The target is an archaeal ferredoxin, with the sequence: MKISIDQEGCTECGECVSACSEVFELKDGEKANIVEKYQSDSPATGEVDDGLKDCVQDAVDSCPVDVINVE

The starting antibody Fv, numbered sequentially along each chain, is: VH: QVQLQESGPGLVKPSQTLSLTCSFSGFTLTSKYVGAGWIRQPSGKGLEWLAHIDRDDDKYYNPSLKSRLTISKDTSKNQVSLKITSVTAADTAVYFCARIHLRFPMIKDWGQGTLVTVSS VL: DIQMTQSTSSLSASVGDRVTITCRASQDIDGWLSWYQQKPGKAVKLLIYYADRLMSGVPSRFSGSGSGTDYTLTISSLQQEDFATYFCLQGYSYPWTFGQGTKLEIK

All structures and effects described here are computational predictions, and none has been tested by experiment.

Round 1 makes the heavy-chain edit p.Tyr33His, and the variant is predicted to bind far more weakly than the starting design. In CDR-H1, Tyr33 rests against the helical target residues Ala19, Asp58, Asp61 and Ser62. With histidine there, the complex cannot be modelled reliably, so the new contacts are unknown. The smaller, more polar ring probably covers this surface less well. The starting sequence remains the working design.

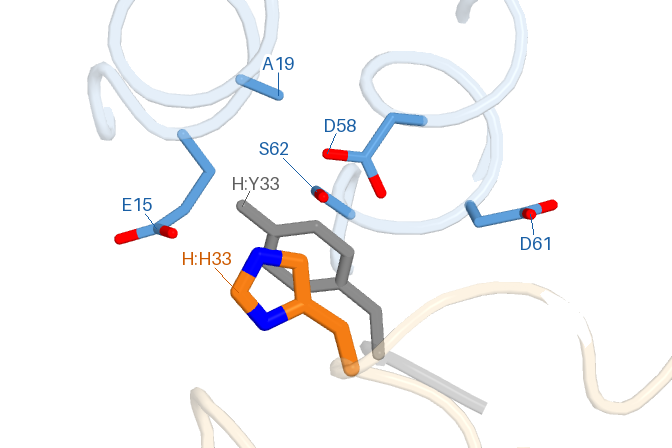
Heavy-chain p.Tyr33His is shown with the old side chain in gray, the new one in orange, and target residues, including Ala19, Asp58, Asp61 and Ser62, in blue. Each close-up shows one of several predicted models, with close polar atoms joined by dashes; the discussion ignores those that don't recur across predictions.

Round 2 tests heavy-chain p.Tyr33Trp/p.Arg99Lys, which is predicted to bind more weakly than the working design. Tryptophan keeps an aromatic face at position 33 but is bulkier and lacks the hydroxyl. In CDR-H3, lysine keeps the charge of Arg99 but gives up the guanidinium group that forms a salt bridge with target Asp66. The variant's placement on the target is uncertain, and the loss cannot be assigned to either edit alone. Neither is kept.

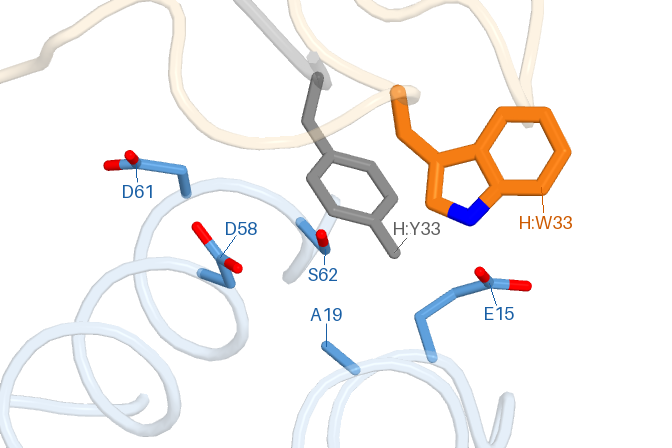
Heavy-chain p.Tyr33Trp appears beside target Glu15, Ala19, Asp58, Asp61 and Ser62.

In round 3, heavy-chain p.Tyr33Arg leads to much weaker predicted binding. A positive charge might seem suited to target Asp58 and Asp61, both of which the tyrosine touches, yet no dependable binding arrangement emerges. This suggests that the fit of the flat ring matters more here than charge complementarity from a long, flexible side chain. Tyr33 stays.

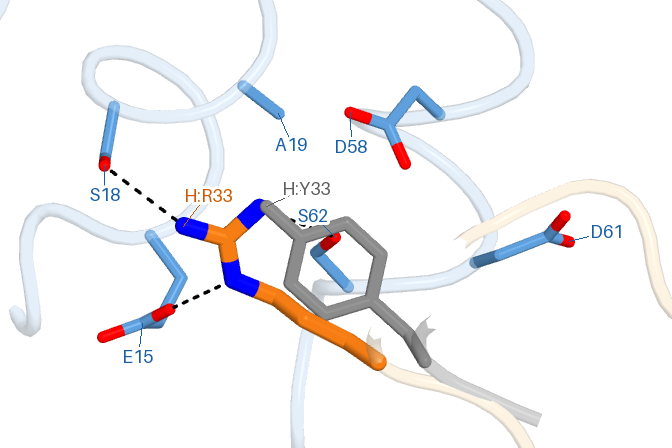
Heavy-chain p.Tyr33Arg is drawn with target Glu15, Ser18, Ala19, Asp58, Asp61 and Ser62.

Round 4 introduces light-chain p.Ser56Gly, and predicted binding is essentially unchanged. Ser56, in CDR-L2, only grazes target Asp6, Gly9, Val65 and Val67, while glycine retains a faint contact with Val65. The serine side chain therefore seems to contribute little in this design. The edit is not carried forward.

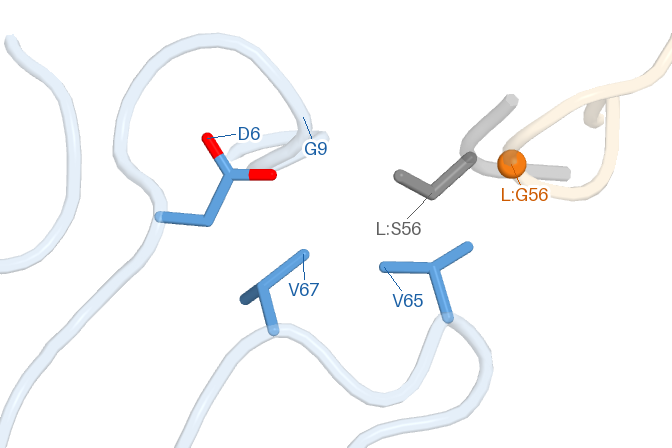
Light-chain p.Ser56Gly is shown near target Asp6, Gly9, Val65 and Val67.

With heavy-chain p.Val34Leu in round 5, the antibody is predicted to bind more tightly. This CDR-H1 position lies against target Asp61 both before and after the edit. Leucine is longer by a carbon and branches farther from the backbone, so it may fill the space beside the target helix more snugly while keeping the same partner. Leu34 enters the working design.

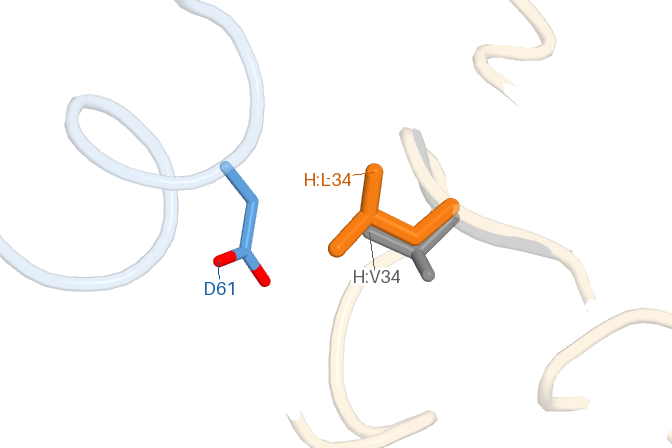
Heavy-chain p.Val34Leu is shown with target Asp61.

Round 6 brings heavy-chain p.Ser31Asn, which is predicted to bind far more weakly than the working design. Ser31 of CDR-H1 sits against target Asp61 and forms a hydrogen bond with it. Asparagine can also donate hydrogen bonds, but its larger amide may not fit where the short hydroxyl does. That remains an inference, because the variant yields no trustworthy complex. The edit is discarded.

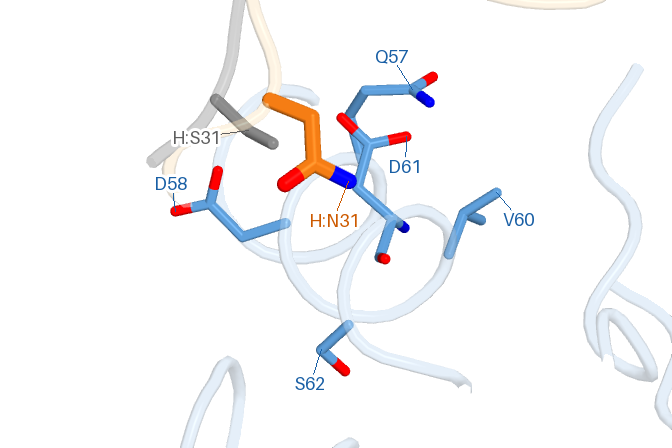
Heavy-chain p.Ser31Asn is laid onto the earlier design's pose, with target Gln57, Asp58, Val60, Asp61 and Ser62.

In round 7 the edit is heavy-chain p.Tyr33Gln, and predicted binding weakens sharply. Glutamine offers a polar tip but no ring to spread across target Ala19, Asp58, Asp61 and Ser62. Its own contacts cannot be established, though the result suggests that hydrogen-bonding ability alone does not replace tyrosine. The working design is unchanged.

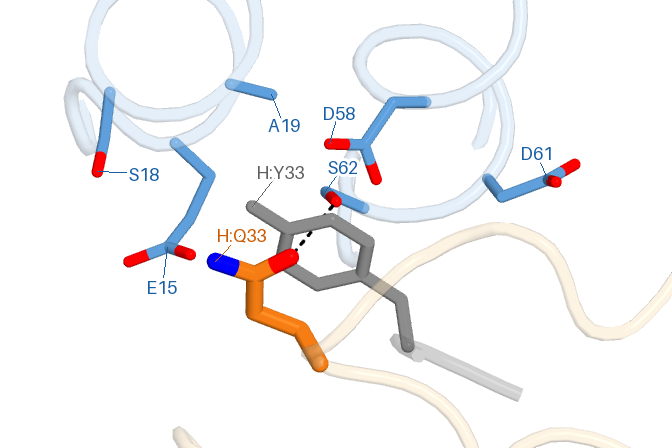
Heavy-chain p.Tyr33Gln appears among target Glu15, Ser18, Ala19, Asp58, Asp61 and Ser62.

Round 8 tests heavy-chain p.Phe104Ile, and the variant is predicted to bind about as tightly as the working design. At this CDR-H3 position, isoleucine meets target Glu15 and Pro64 just as phenylalanine does, so an aliphatic side chain appears sufficient for these contacts. Nearby, heavy-chain His101 loses a hydrogen bond to the backbone of target Asp61, with no evident net cost. Phe104 is retained.

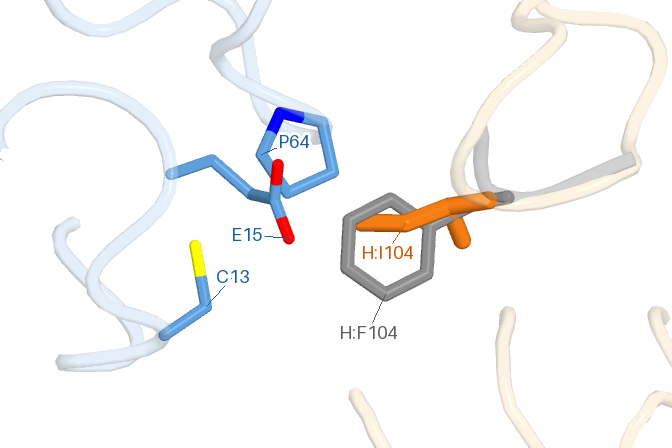
Heavy-chain p.Phe104Ile is drawn beside target Cys13, Glu15 and Pro64.

Heavy-chain p.Tyr33Gly, in round 9, gives a variant expected to bind far more weakly. Glycine removes the whole side chain that lies across the target helices, and it may also loosen the CDR-H1 backbone. The antibody is no longer placed with any certainty, consistent with the loss of a major anchor. The edit is dropped.

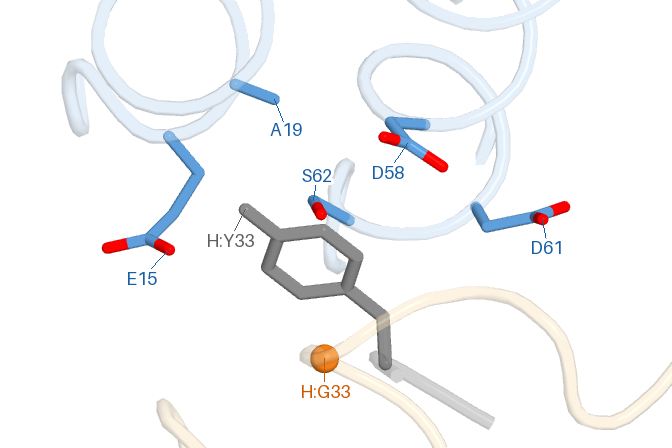
Heavy-chain p.Tyr33Gly is shown with target Glu15, Ala19, Asp58, Asp61 and Ser62.

Round 10 makes the heavy-chain edit p.Ser31Asp, and the prediction is for much weaker binding. The serine hydroxyl that bonds to target Asp61 gives way to a carboxylate, which normally cannot donate a hydrogen bond and would face a like charge. No reliable structure is available to confirm this. Since neutral asparagine also fares badly, repulsion is unlikely to be the whole explanation, and size or bonding geometry probably matters too. Ser31 stays.

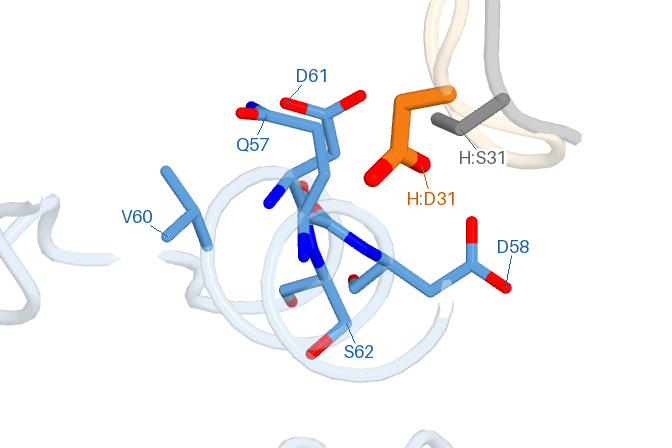
Heavy-chain p.Ser31Asp is superimposed on the earlier design's pose, beside target Gln57, Asp58, Val60, Asp61 and Ser62.

Round 11 combines heavy-chain p.Tyr33His/p.Phe104Leu, and this variant is predicted to bind far more weakly. The edits replace both the ring lying on the target helices and the ring against target Glu15 and Pro64, and the resulting complex is too uncertain to interpret. His33 is the likelier cause, given its effect alone in round 1 and the tolerance of isoleucine at position 104, but Leu104 is not tested separately. Both edits are set aside.

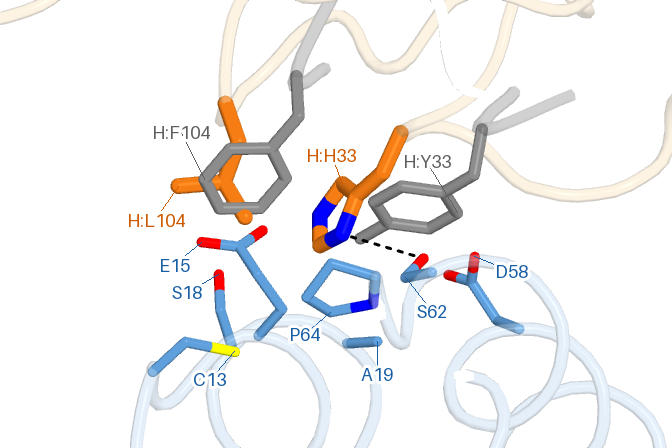
Heavy-chain p.Tyr33His/p.Phe104Leu is shown with target residues including Cys13, Glu15, Ala19, Asp58, Ser62 and Pro64.

Round 12 applies heavy-chain p.Tyr33Arg to the working design carrying Leu34, and predicted binding is again far weaker. As in round 3, the tyrosine's helical contacts are given up without a credible arrangement in their place. The neighbouring leucine evidently does not make arginine acceptable, and the edit is not kept.

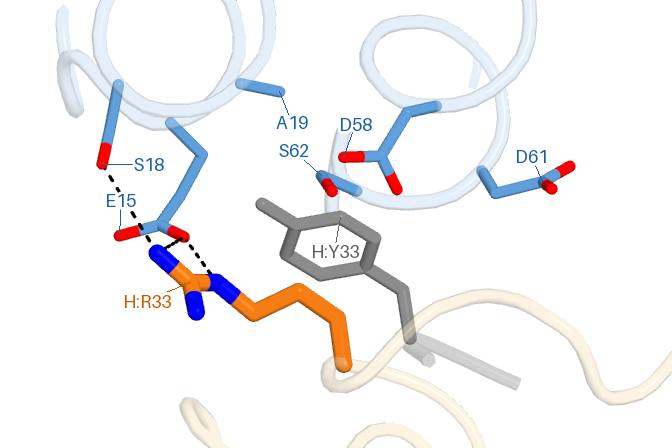
Heavy-chain p.Tyr33Arg appears with target Glu15, Ser18, Ala19, Asp58, Asp61 and Ser62.

In round 13, light-chain p.Leu54Val makes no appreciable difference to predicted binding. Leu54 of CDR-L2 has only glancing contact with target Thr11 and Val65, and the shorter valine just brushes Val65. The position seems too peripheral for this exchange of hydrophobic side chains to matter. The working design keeps Leu54.

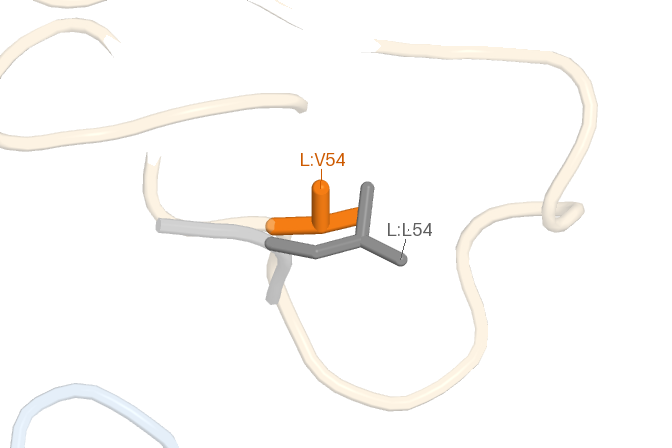
Light-chain p.Leu54Val is shown with no target residue close enough to be drawn.

Round 14 introduces heavy-chain p.Phe104Trp, which is predicted to bind more tightly. Tryptophan preserves the contacts with target Glu15 and Pro64 and adds a hydrogen bond to Glu15. Its indole NH is a donor that both phenylalanine and isoleucine lack, which plausibly explains why those residues perform alike while tryptophan does better. The gain comes even though heavy-chain His101 no longer rests against target Ser62. Trp104 joins Leu34 in the working design.

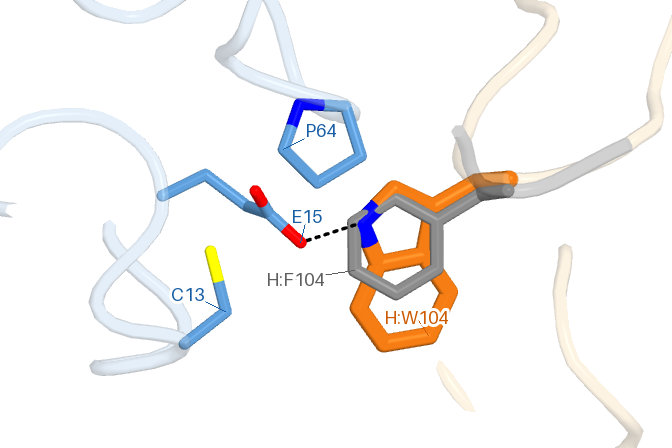
Heavy-chain p.Phe104Trp is drawn beside target Cys13, Glu15 and Pro64.

Round 15 tests light-chain p.Tyr49Val/p.Arg53Lys, and the variant is predicted to bind far more tightly. The framework residue Tyr49 hydrogen-bonds to target Thr11 and lies against Pro64 and Val65, whereas valine scarcely reaches Pro64. In CDR-L2, Arg53 has no persistent target contact, but lysine settles against Thr11.

Contacts also shift elsewhere. Heavy-chain His101 regains its contact with target Ser62, heavy-chain Trp104 reaches target Cys13, and light-chain Met55 meets target Asp66. Heavy-chain Asp109 is no longer close to the like charge of Asp66, although heavy-chain Arg99 loses its salt bridge to that residue and heavy-chain Lys108 loses contact with target Pro64. Removing the bulky tyrosine may let the target loops sit differently and relieve repulsion, but this mix of gains and losses does not fully explain so large an effect, and neither edit can be credited alone. Both are carried forward.

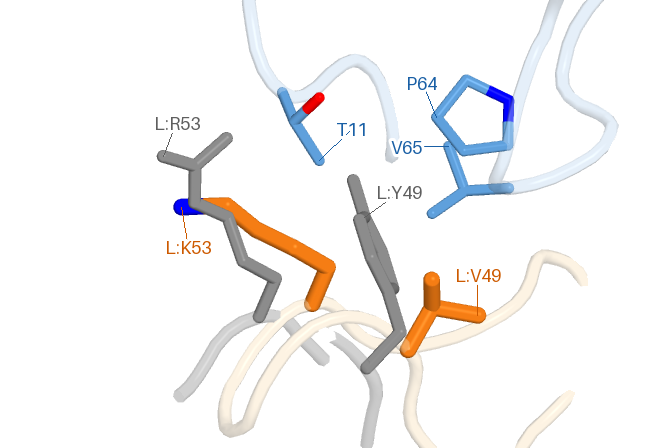
Light-chain p.Tyr49Val/p.Arg53Lys is shown with target Thr11, Pro64 and Val65.

The best design overall carries heavy-chain p.Val34Leu/p.Phe104Trp and light-chain p.Tyr49Val/p.Arg53Lys. Its interface is modelled with confidence, and it is predicted to bind far more tightly than the starting design.

Its sequence is: VH: QVQLQESGPGLVKPSQTLSLTCSFSGFTLTSKYLGAGWIRQPSGKGLEWLAHIDRDDDKYYNPSLKSRLTISKDTSKNQVSLKITSVTAADTAVYFCARIHLRWPMIKDWGQGTLVTVSS VL: DIQMTQSTSSLSASVGDRVTITCRASQDIDGWLSWYQQKPGKAVKLLIVYADKLMSGVPSRFSGSGSGTDYTLTISSLQQEDFATYFCLQGYSYPWTFGQGTKLEIK

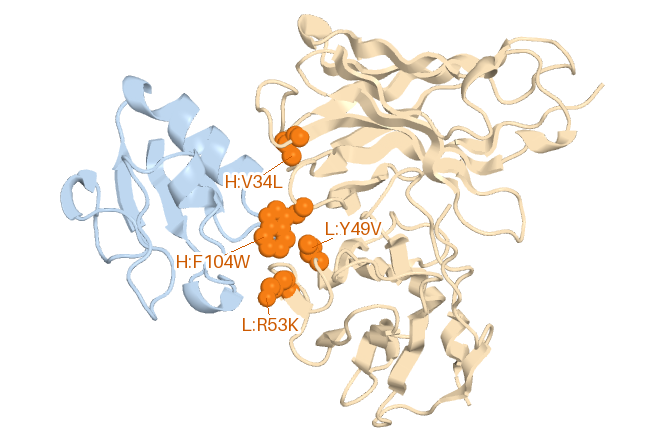
The whole final complex is shown with the target in pale blue, the antibody in pale orange, and the side chains that differ from the start as orange spheres.

Against this ferredoxin, the predictions favor a close fit of heavy-chain CDR-H1 to the helical surface around target Asp61. That means a small hydroxyl donor at position 31, tyrosine at 33 spanning target Ala19, Asp58, Asp61 and Ser62, and leucine in preference to valine at 34. At heavy-chain position 104 they favor tryptophan, a large ring with a donor that covers target Cys13 and Pro64 while bonding to Glu15.

Other heavy-chain CDR-H3 residues support the modelled interface, though no edit tests them. Arg103 and Lys108 form salt bridges with target Glu15 and Asp66, respectively, and Lys108 also bonds to the backbone of target Cys63. His101 bonds to the target backbone at Asp61 and Ser62, and Met106 lies against target Pro64. On the light chain, the predictions favor a compact Val49 together with Lys53 against target Thr11, while Met55 and Ser56 line the target loop from Val65 to Val67.

Trimming light-chain position 54 or 56 brings no predicted benefit where it is tried. The edits to avoid are asparagine or aspartate at heavy-chain position 31 and every tested replacement of heavy-chain Tyr33, even a positive side chain that appears to match the acidic surface.